Editing an antibody Fv against a four helix bundle protein

The target is a four helix bundle protein from Bacteria candidate phyla: MQNRQIKNLQMSRHPIHLRSYKFTLSVVELAKSIRVDTINRSLVSQMIRSGTSVSANLQEADAGISRKDFINKITISLKEARETIYWLTLLKDSNYIALDRWQAIVSEGDEIARILAQIKINSQRQAVK

The starting Fv, with VH and VL each numbered sequentially: VH: QVQLLESGAVLARPGTSVKISCKASGFTITNFAMHWVKQRPGQGLEWIGGNKLSIGITMYDPKFQGRVTITADTSTSTVFMELSSLRSEDTAVYYCAREMGASLDYWGQGTLVTVSS VL: DIQMTQSPSSLSASVGDRVTITCKASQDILGFLSWYQQKPEKAPKSLIYYADNLRDGVPSRFSGSGSGTDYTLTISSLQPEDFATYYCLQALNYPATFGGGTKVEIK

Co-folded model of the target and the binder:
């Protein structure tokens, strides 16, 4: 039931919705594999918060009532994608995440950041008309 | 250690095809976009195209007019670039490179392709 | 397509000099710019990614800056091993596009 509802929301006009949702799931699945300890608790929490915010801000962008609001939400989603990459890298450098797991997630995070940047630029150009 | 090892130099006739290989070690090629870059003698760098296997996307520069095909074999960790209908201006060094952080962080040693009449 | 205009096309400088190389994009690229060093008959080496992040193992005398359409590579104190050709690359939009290159020669 919940998966079907989420799939319908993520299958809106642009493929980035599905990709960002899958990225969020990858971050959550990675978090499940980390044995949380007193050192890494806040780092893992930050990774989850920023990772899930990518998709959440995309959903808010679609619900926005103006182009300026849309651009603002896309910008926030882009920042959250870059922040997620930061937390992932810190956890990898701290030996909490295996190199191959880190490589896979960060590669997708970088691509999502590129697509969000493209959407932002295109929306800004349309606003200038 | 990340390494990209390209196939050896090629001497080819105009109108024929060449297929260059790029064998990766030290990383899983399906996790990264892999790119090809051309450099003619004494000239600058020119992006040809790239492929990200995990999402099935291949991108090409339109300047190559459909003459380039980029493929991969995950069982051998190898990416390929095939360039057809060779012309004299195709004489160049061809690099494969891995993308990380919207940049090309590791490069192959380059493959010289010489097209002679 | 996004065009990258790199300047100067060449320069001569002495060891110890501060060297500045610029790239201008035909549209905003949001910091999706990287810098490469290439020595004769060698593959390019990555120096800087995302405009200002220095790649591991690259000497701290190299730095990147800029935003929007205007980006700069700086070598704070030129060393003999820094003579090479330098390229920028935008990778925001496909086709990805390189600048024309800057050849740095030591006097």

None of these binders has been made or tested, so every structure and binding effect is a prediction.

Should we expect VH Lys52Tyr to leave binding intact, or change it? The prediction is a large change for the worse. The lysine hydrogen-bonds to target Ser107 and forms a salt bridge with Glu108, though it lies near the like-charged Arg19. The tyrosine variant cannot be placed reliably, leaving the cause uncertain. The starting design remains the parent, meaning the best design so far.

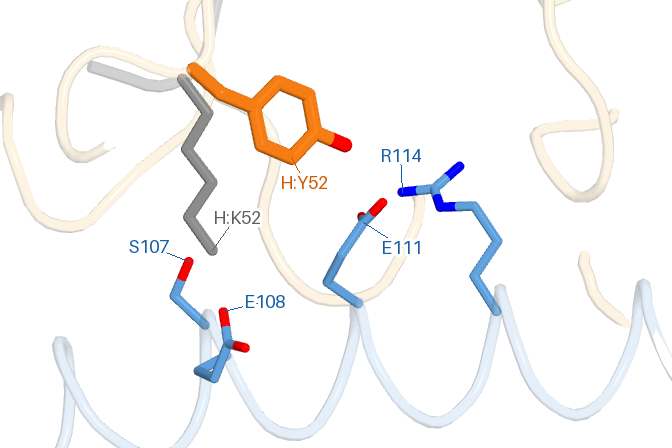
VH Lys52Tyr laid onto the parent's pose, with the old side chain gray, the new one orange, and target Ser107, Glu108, Glu111 and Arg114 blue. These views use one predicted model apiece and draw its polar contacts as dashes; a bond that most other predictions lack is treated as absent in the text.

What verdict would you give VL Leu30Ile? Unfavourable; predicted binding drops sharply. Leucine, in CDR-L1, rests against target Ala117 and Ile121, whereas the variant has no dependable pose. Isoleucine is just as large but branches closer to the backbone, which this loop may tolerate poorly.

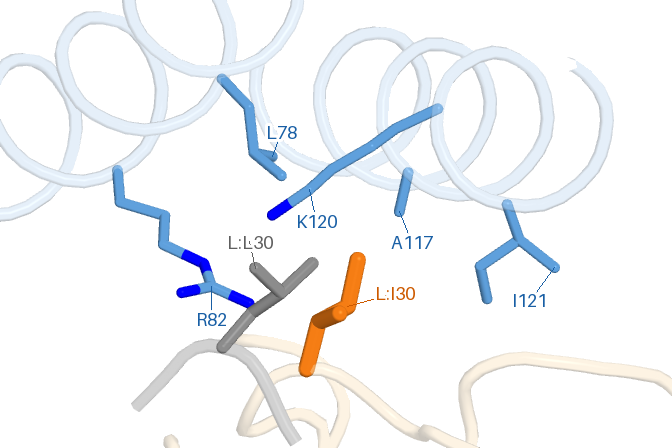
VL Leu30Ile beside target Arg82, Ala117 and Ile121.

If VH Ile55Leu + Ala102Ser were built, would it beat the parent? The prediction says yes, and both edits carry forward. VH Leu55 lies against target Arg19, as isoleucine did. VH Ala102 only grazes target Arg114, while serine grazes Asp110 too, and VH Lys52 loses its salt bridge. A hydroxyl may suit those charged neighbours, but neither edit can be credited alone.

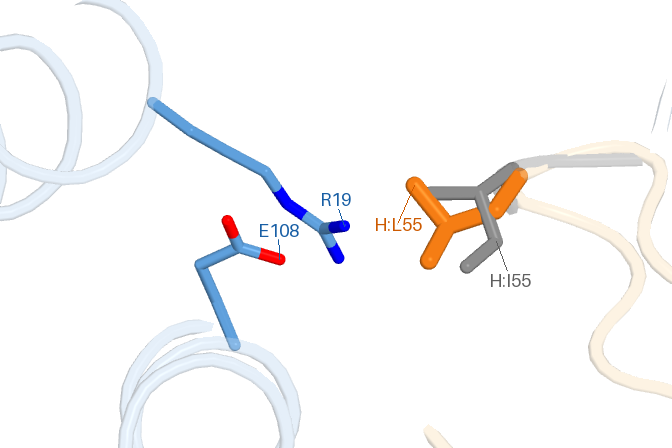
VH Ile55Leu near target Arg19 and Glu108, with the earlier binder laid onto the variant's pose.

What is the expected outcome of VL Leu92Phe? Probably much weaker binding, so leucine stays. From CDR-L3 it nestles against target Ala117 and Gln118, and its backbone hydrogen-bonds to Gln118. The variant settles into no trustworthy arrangement. A larger, rigid ring may not fit so close to the helix, although that is only an inference.

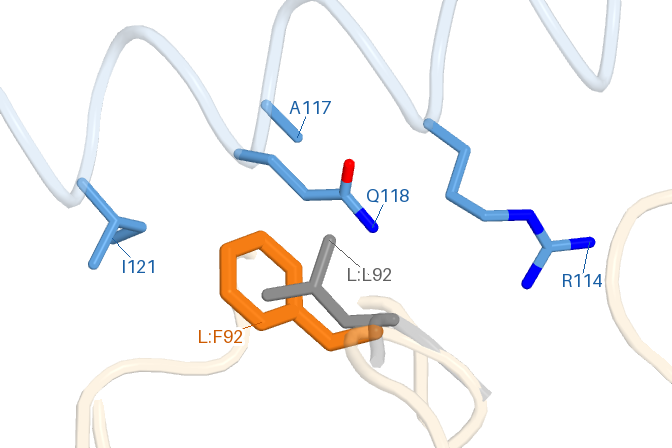
VL Leu92Phe laid onto the parent's pose, beside target Arg114, Ala117, Gln118 and Ile121.

Would VH Lys52Asn preserve binding, or alter it? It is predicted to alter it for the worse. In this parent the CDR-H2 lysine only brushes target Ser107 and Glu108, yet the asparagine variant finds no convincing placement. Tyrosine and asparagine both remove a positive charge near Glu108, which may matter, but such faint contacts do not explain the loss.

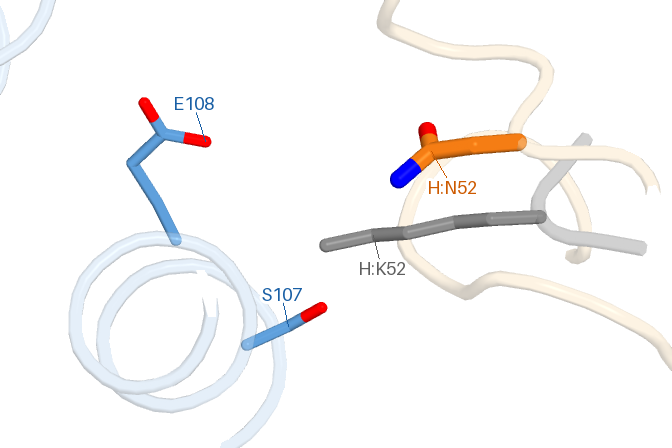
VH Lys52Asn near target Ser107 and Glu108.

How would you judge VH Met100Phe? Very favourably; predicted binding rises by a wide margin, and the edit joins the parent. Methionine, in CDR-H3, lies against target Trp102 and Val106. Phenylalanine keeps both contacts and adds Gln103. Its broad ring probably covers this largely hydrophobic patch more fully than a slender, flexible chain can.

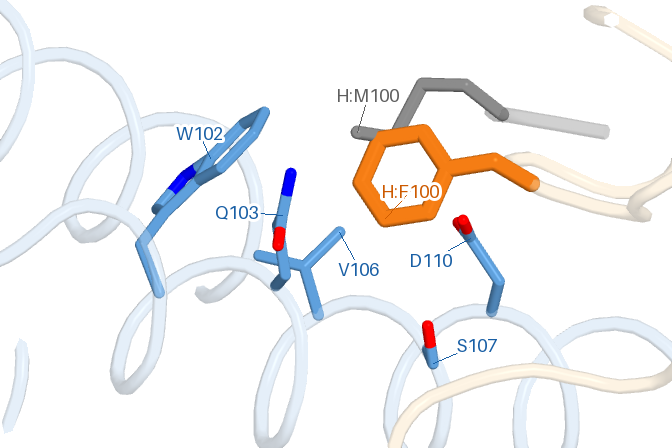
VH Met100Phe beside target Trp102, Gln103 and Val106.

Assuming VH Gly101Arg were built, would it bind better than the parent? Most likely, according to the prediction, and the edit is kept. Glycine makes only glancing contact with target Asp110, while arginine reaches across to Trp102 and Val106. Elsewhere, VL Tyr50 comes to rest on target Asp110, and VL Phe32 loses its packing against target Arg82. The hydrocarbon stretch of arginine may help by covering more of the patch beside VH Phe100.

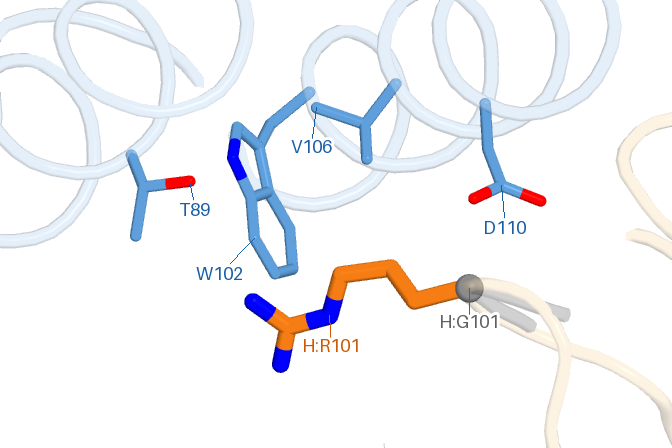
VH Gly101Arg near target Trp102, Val106 and Asp110, with the earlier binder laid onto the variant's pose.

What should we expect from VL Phe32Ile? Greatly diminished binding is predicted. This CDR-L1 phenylalanine spans target Ala113, Arg114 and Ala117, and isoleucine holds on to Arg114 alone. VL Leu30 also loses its backbone hydrogen bond to target Arg82, and new VH contacts with target Ser107 and Glu108 do not compensate. The two small alanines probably leave a shallow surface that a flat ring fills well.

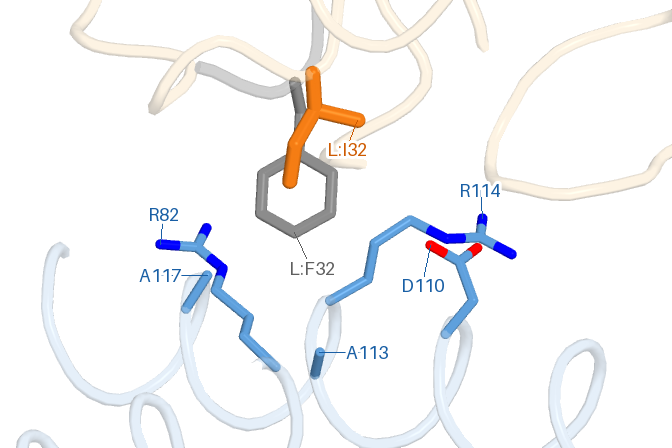
VL Phe32Ile beside target Ala113, Arg114 and Ala117.

Does VH Phe100Ala leave binding intact, or change it? Modelled binding becomes far worse. Alanine gives up the packing against target Trp102, Gln103 and Val106 and merely skims Asp110. VH Arg101 leaves target Trp102 and forms a salt bridge and a backbone hydrogen bond with Asp110, while VH Ser102 loses its own backbone bond to that aspartate. The new polar contacts seem a poor exchange for the ring, which stays in the parent.

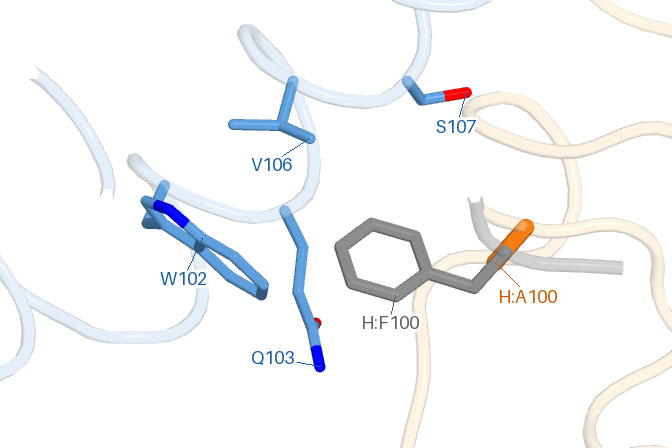
VH Phe100Ala beside target Trp102, Gln103, Val106 and Ser107.

What is your verdict on VL Leu30Glu + Leu92Trp? Strongly unfavourable; computed binding falls steeply. Between them the leucines cover target Ala117, Gln118 and Ile121, with backbone hydrogen bonds to Arg82 and Gln118. The variant's position on the target is uncertain. Tryptophan may be too bulky, as phenylalanine seems to be at VL position 92, and glutamate may dislike its nonpolar neighbours, but their effects cannot be separated.

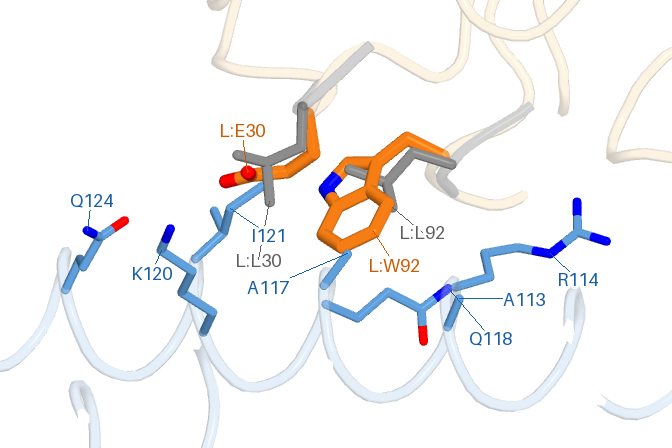
VL Leu30Glu + Leu92Trp laid onto the parent's pose, near target Ala117, Gln118 and Ile121.

If VL Leu30Gly were made, would it outdo the parent? Probably not; they are predicted to be about even, and leucine is retained. Glycine forgoes the packing against target Ala117 and Ile121 and the backbone bond to Arg82, keeping only a light touch on the latter two. VL Gln27 loses its hydrogen bond to target Arg125, and VH Arg101 slips off target Trp102. The leucine side chain thus appears dispensable, which suggests that isoleucine's trouble is an awkward shape.

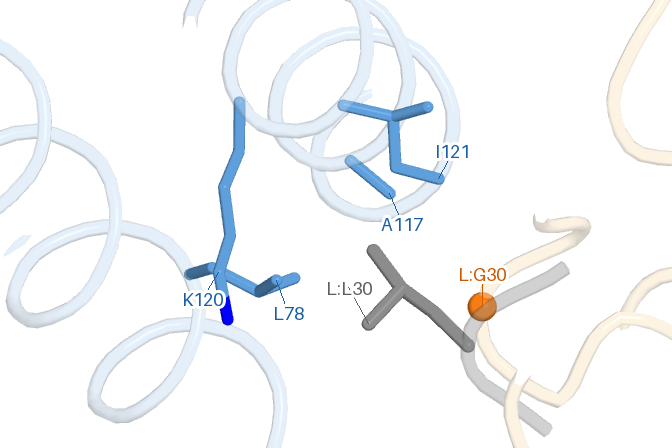
VL Leu30Gly beside target Leu78, Ala117, Lys120 and Ile121.

What is the expected binding outcome of VL Leu30Asn? Probably little change, so the parent stands. Asparagine keeps the backbone hydrogen bond to target Arg82 and the contact with Ala117, and trades the packing against Ile121 for another hydrogen bond to Arg82. VH Arg101 again leaves target Trp102 with no evident net cost, so that contact alone is unlikely to account for the arginine's benefit.

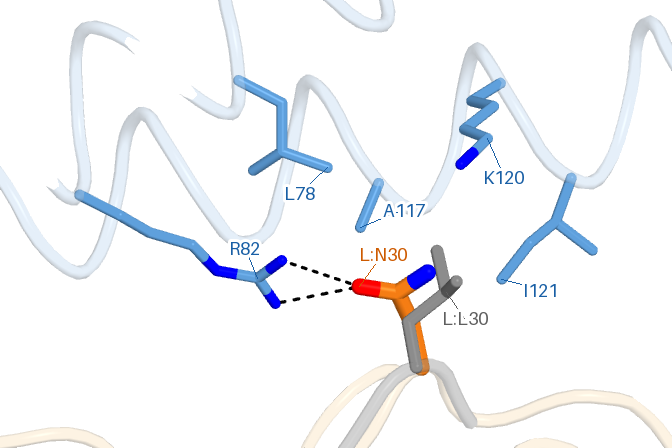
VL Leu30Asn beside target Arg82, Ala117 and Ile121.

Should we expect binding to hold steady with VL Phe32Val, or to change? The prediction is a severe decline. Where phenylalanine covers target Ala113, Arg114 and Ala117, valine makes no lasting contact, and the binder shifts on the target. VH Thr28 and Asn31 lose hydrogen bonds to target Asp100, and VH Arg101 loses target Trp102, although VH Lys52 regains its salt bridge. The ring may help to seat the whole Fv.

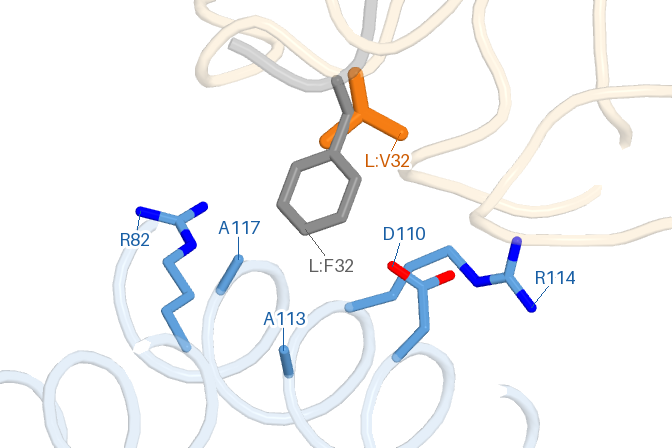
VL Phe32Val near target Arg82, Ala113, Arg114 and Ala117.

What verdict does VL Phe32His earn? Unfavourable; predicted binding goes down, though less than with isoleucine or valine. In place of phenylalanine's packing, histidine only brushes target Arg82, Arg114 and Ala117. VH Arg101 swaps target Trp102 for a salt bridge with Asp110, and VH Ser102 loses its backbone bond there. A smaller, more polar ring may preserve part of the fit, but phenylalanine stays.

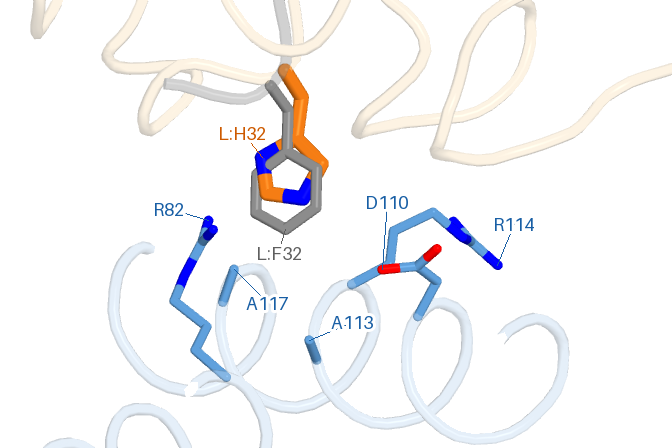
VL Phe32His near target Arg82, Asp110, Arg114 and Ala117.

Would a VH Glu99Gly variant beat the parent? Probably not; their computed binding is about level, and the edit is not kept. This CDR-H3 glutamate forms a salt bridge with target Arg114 but sits near the like-charged Asp110 and Glu111. Glycine has no consistent contact, so the lost attraction and relieved repulsion may cancel. Nearby contacts also rearrange: VH Lys52 and Phe100 engage target Ser107, and the backbone bond to target Arg114 passes from VL Ala91 to VL Leu92.

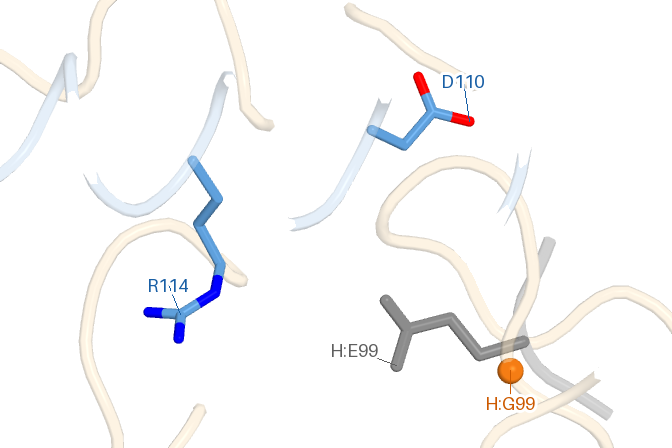
VH Glu99Gly beside target Asp110 and Arg114.

What outcome would you expect for VL Asn93Phe? Improved binding is predicted, and the edit carries forward. Asparagine, in CDR-L3, scarcely reaches target Gln118, whereas phenylalanine lies against both Gln118 and Ile121. The ring probably extends the nonpolar contact that VL Leu92 makes along this helix.

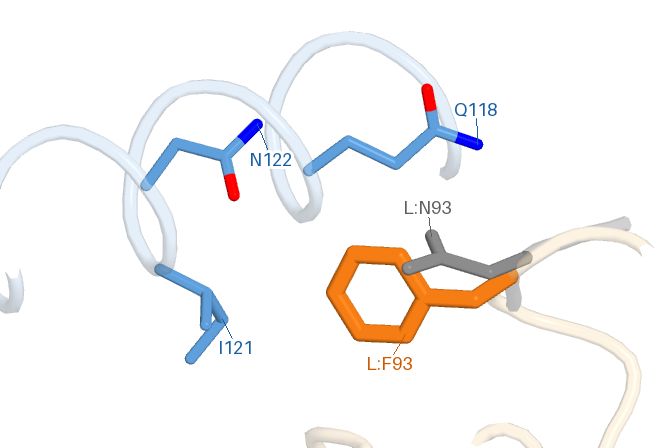
VL Asn93Phe beside target Gln118, Ile121 and Asn122.

The best design overall combines VH Ile55Leu + Met100Phe + Gly101Arg + Ala102Ser with VL Asn93Phe. Its interface is modelled with confidence, and it is predicted to bind far better than the starting Fv.

Its sequence is: VH: QVQLLESGAVLARPGTSVKISCKASGFTITNFAMHWVKQRPGQGLEWIGGNKLSLGITMYDPKFQGRVTITADTSTSTVFMELSSLRSEDTAVYYCAREFRSSLDYWGQGTLVTVSS VL: DIQMTQSPSSLSASVGDRVTITCKASQDILGFLSWYQQKPEKAPKSLIYYADNLRDGVPSRFSGSGSGTDYTLTISSLQPEDFATYYCLQALFYPATFGGGTKVEIK

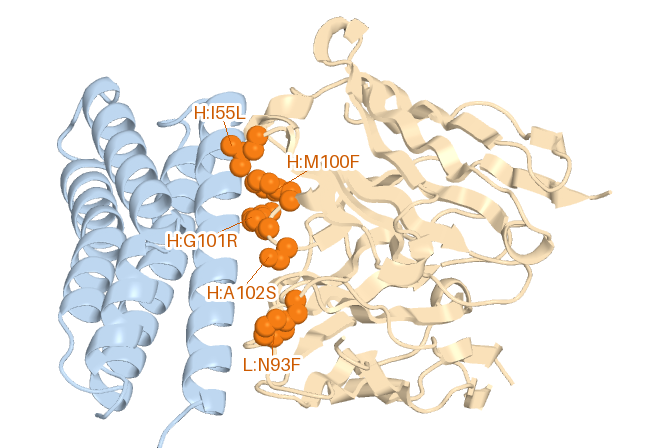
The whole final complex, with the target pale blue, the binder pale orange, and side chains that differ from the start as orange spheres.

The predictions favour a binder that lays aromatic rings on the target's helices. They prefer phenylalanine at VH position 100 against target Trp102, Gln103 and Val106, at VL position 32 over target Ala113, Arg114 and Ala117, and at VL position 93 against target Gln118 and Ile121. They also favour leucine at VL position 92, a long arginine at VH position 101 and lysine at VH position 52. Between the nonpolar patches, target Asp110 and Arg114 take hydrogen-bonding partners, including VL Tyr50, VL Tyr94 and VH Ser102, although the serine's benefit cannot be separated from that of VH Leu55.

The predictions discourage shrinking the rings at VH position 100 or VL position 32, putting a bulky aromatic at VL position 92, and exchanging VH Lys52 for tyrosine or asparagine. VH position 99 tolerates glycine, and VL position 30 tolerates glycine or asparagine, but isoleucine there is best avoided despite its resemblance to leucine.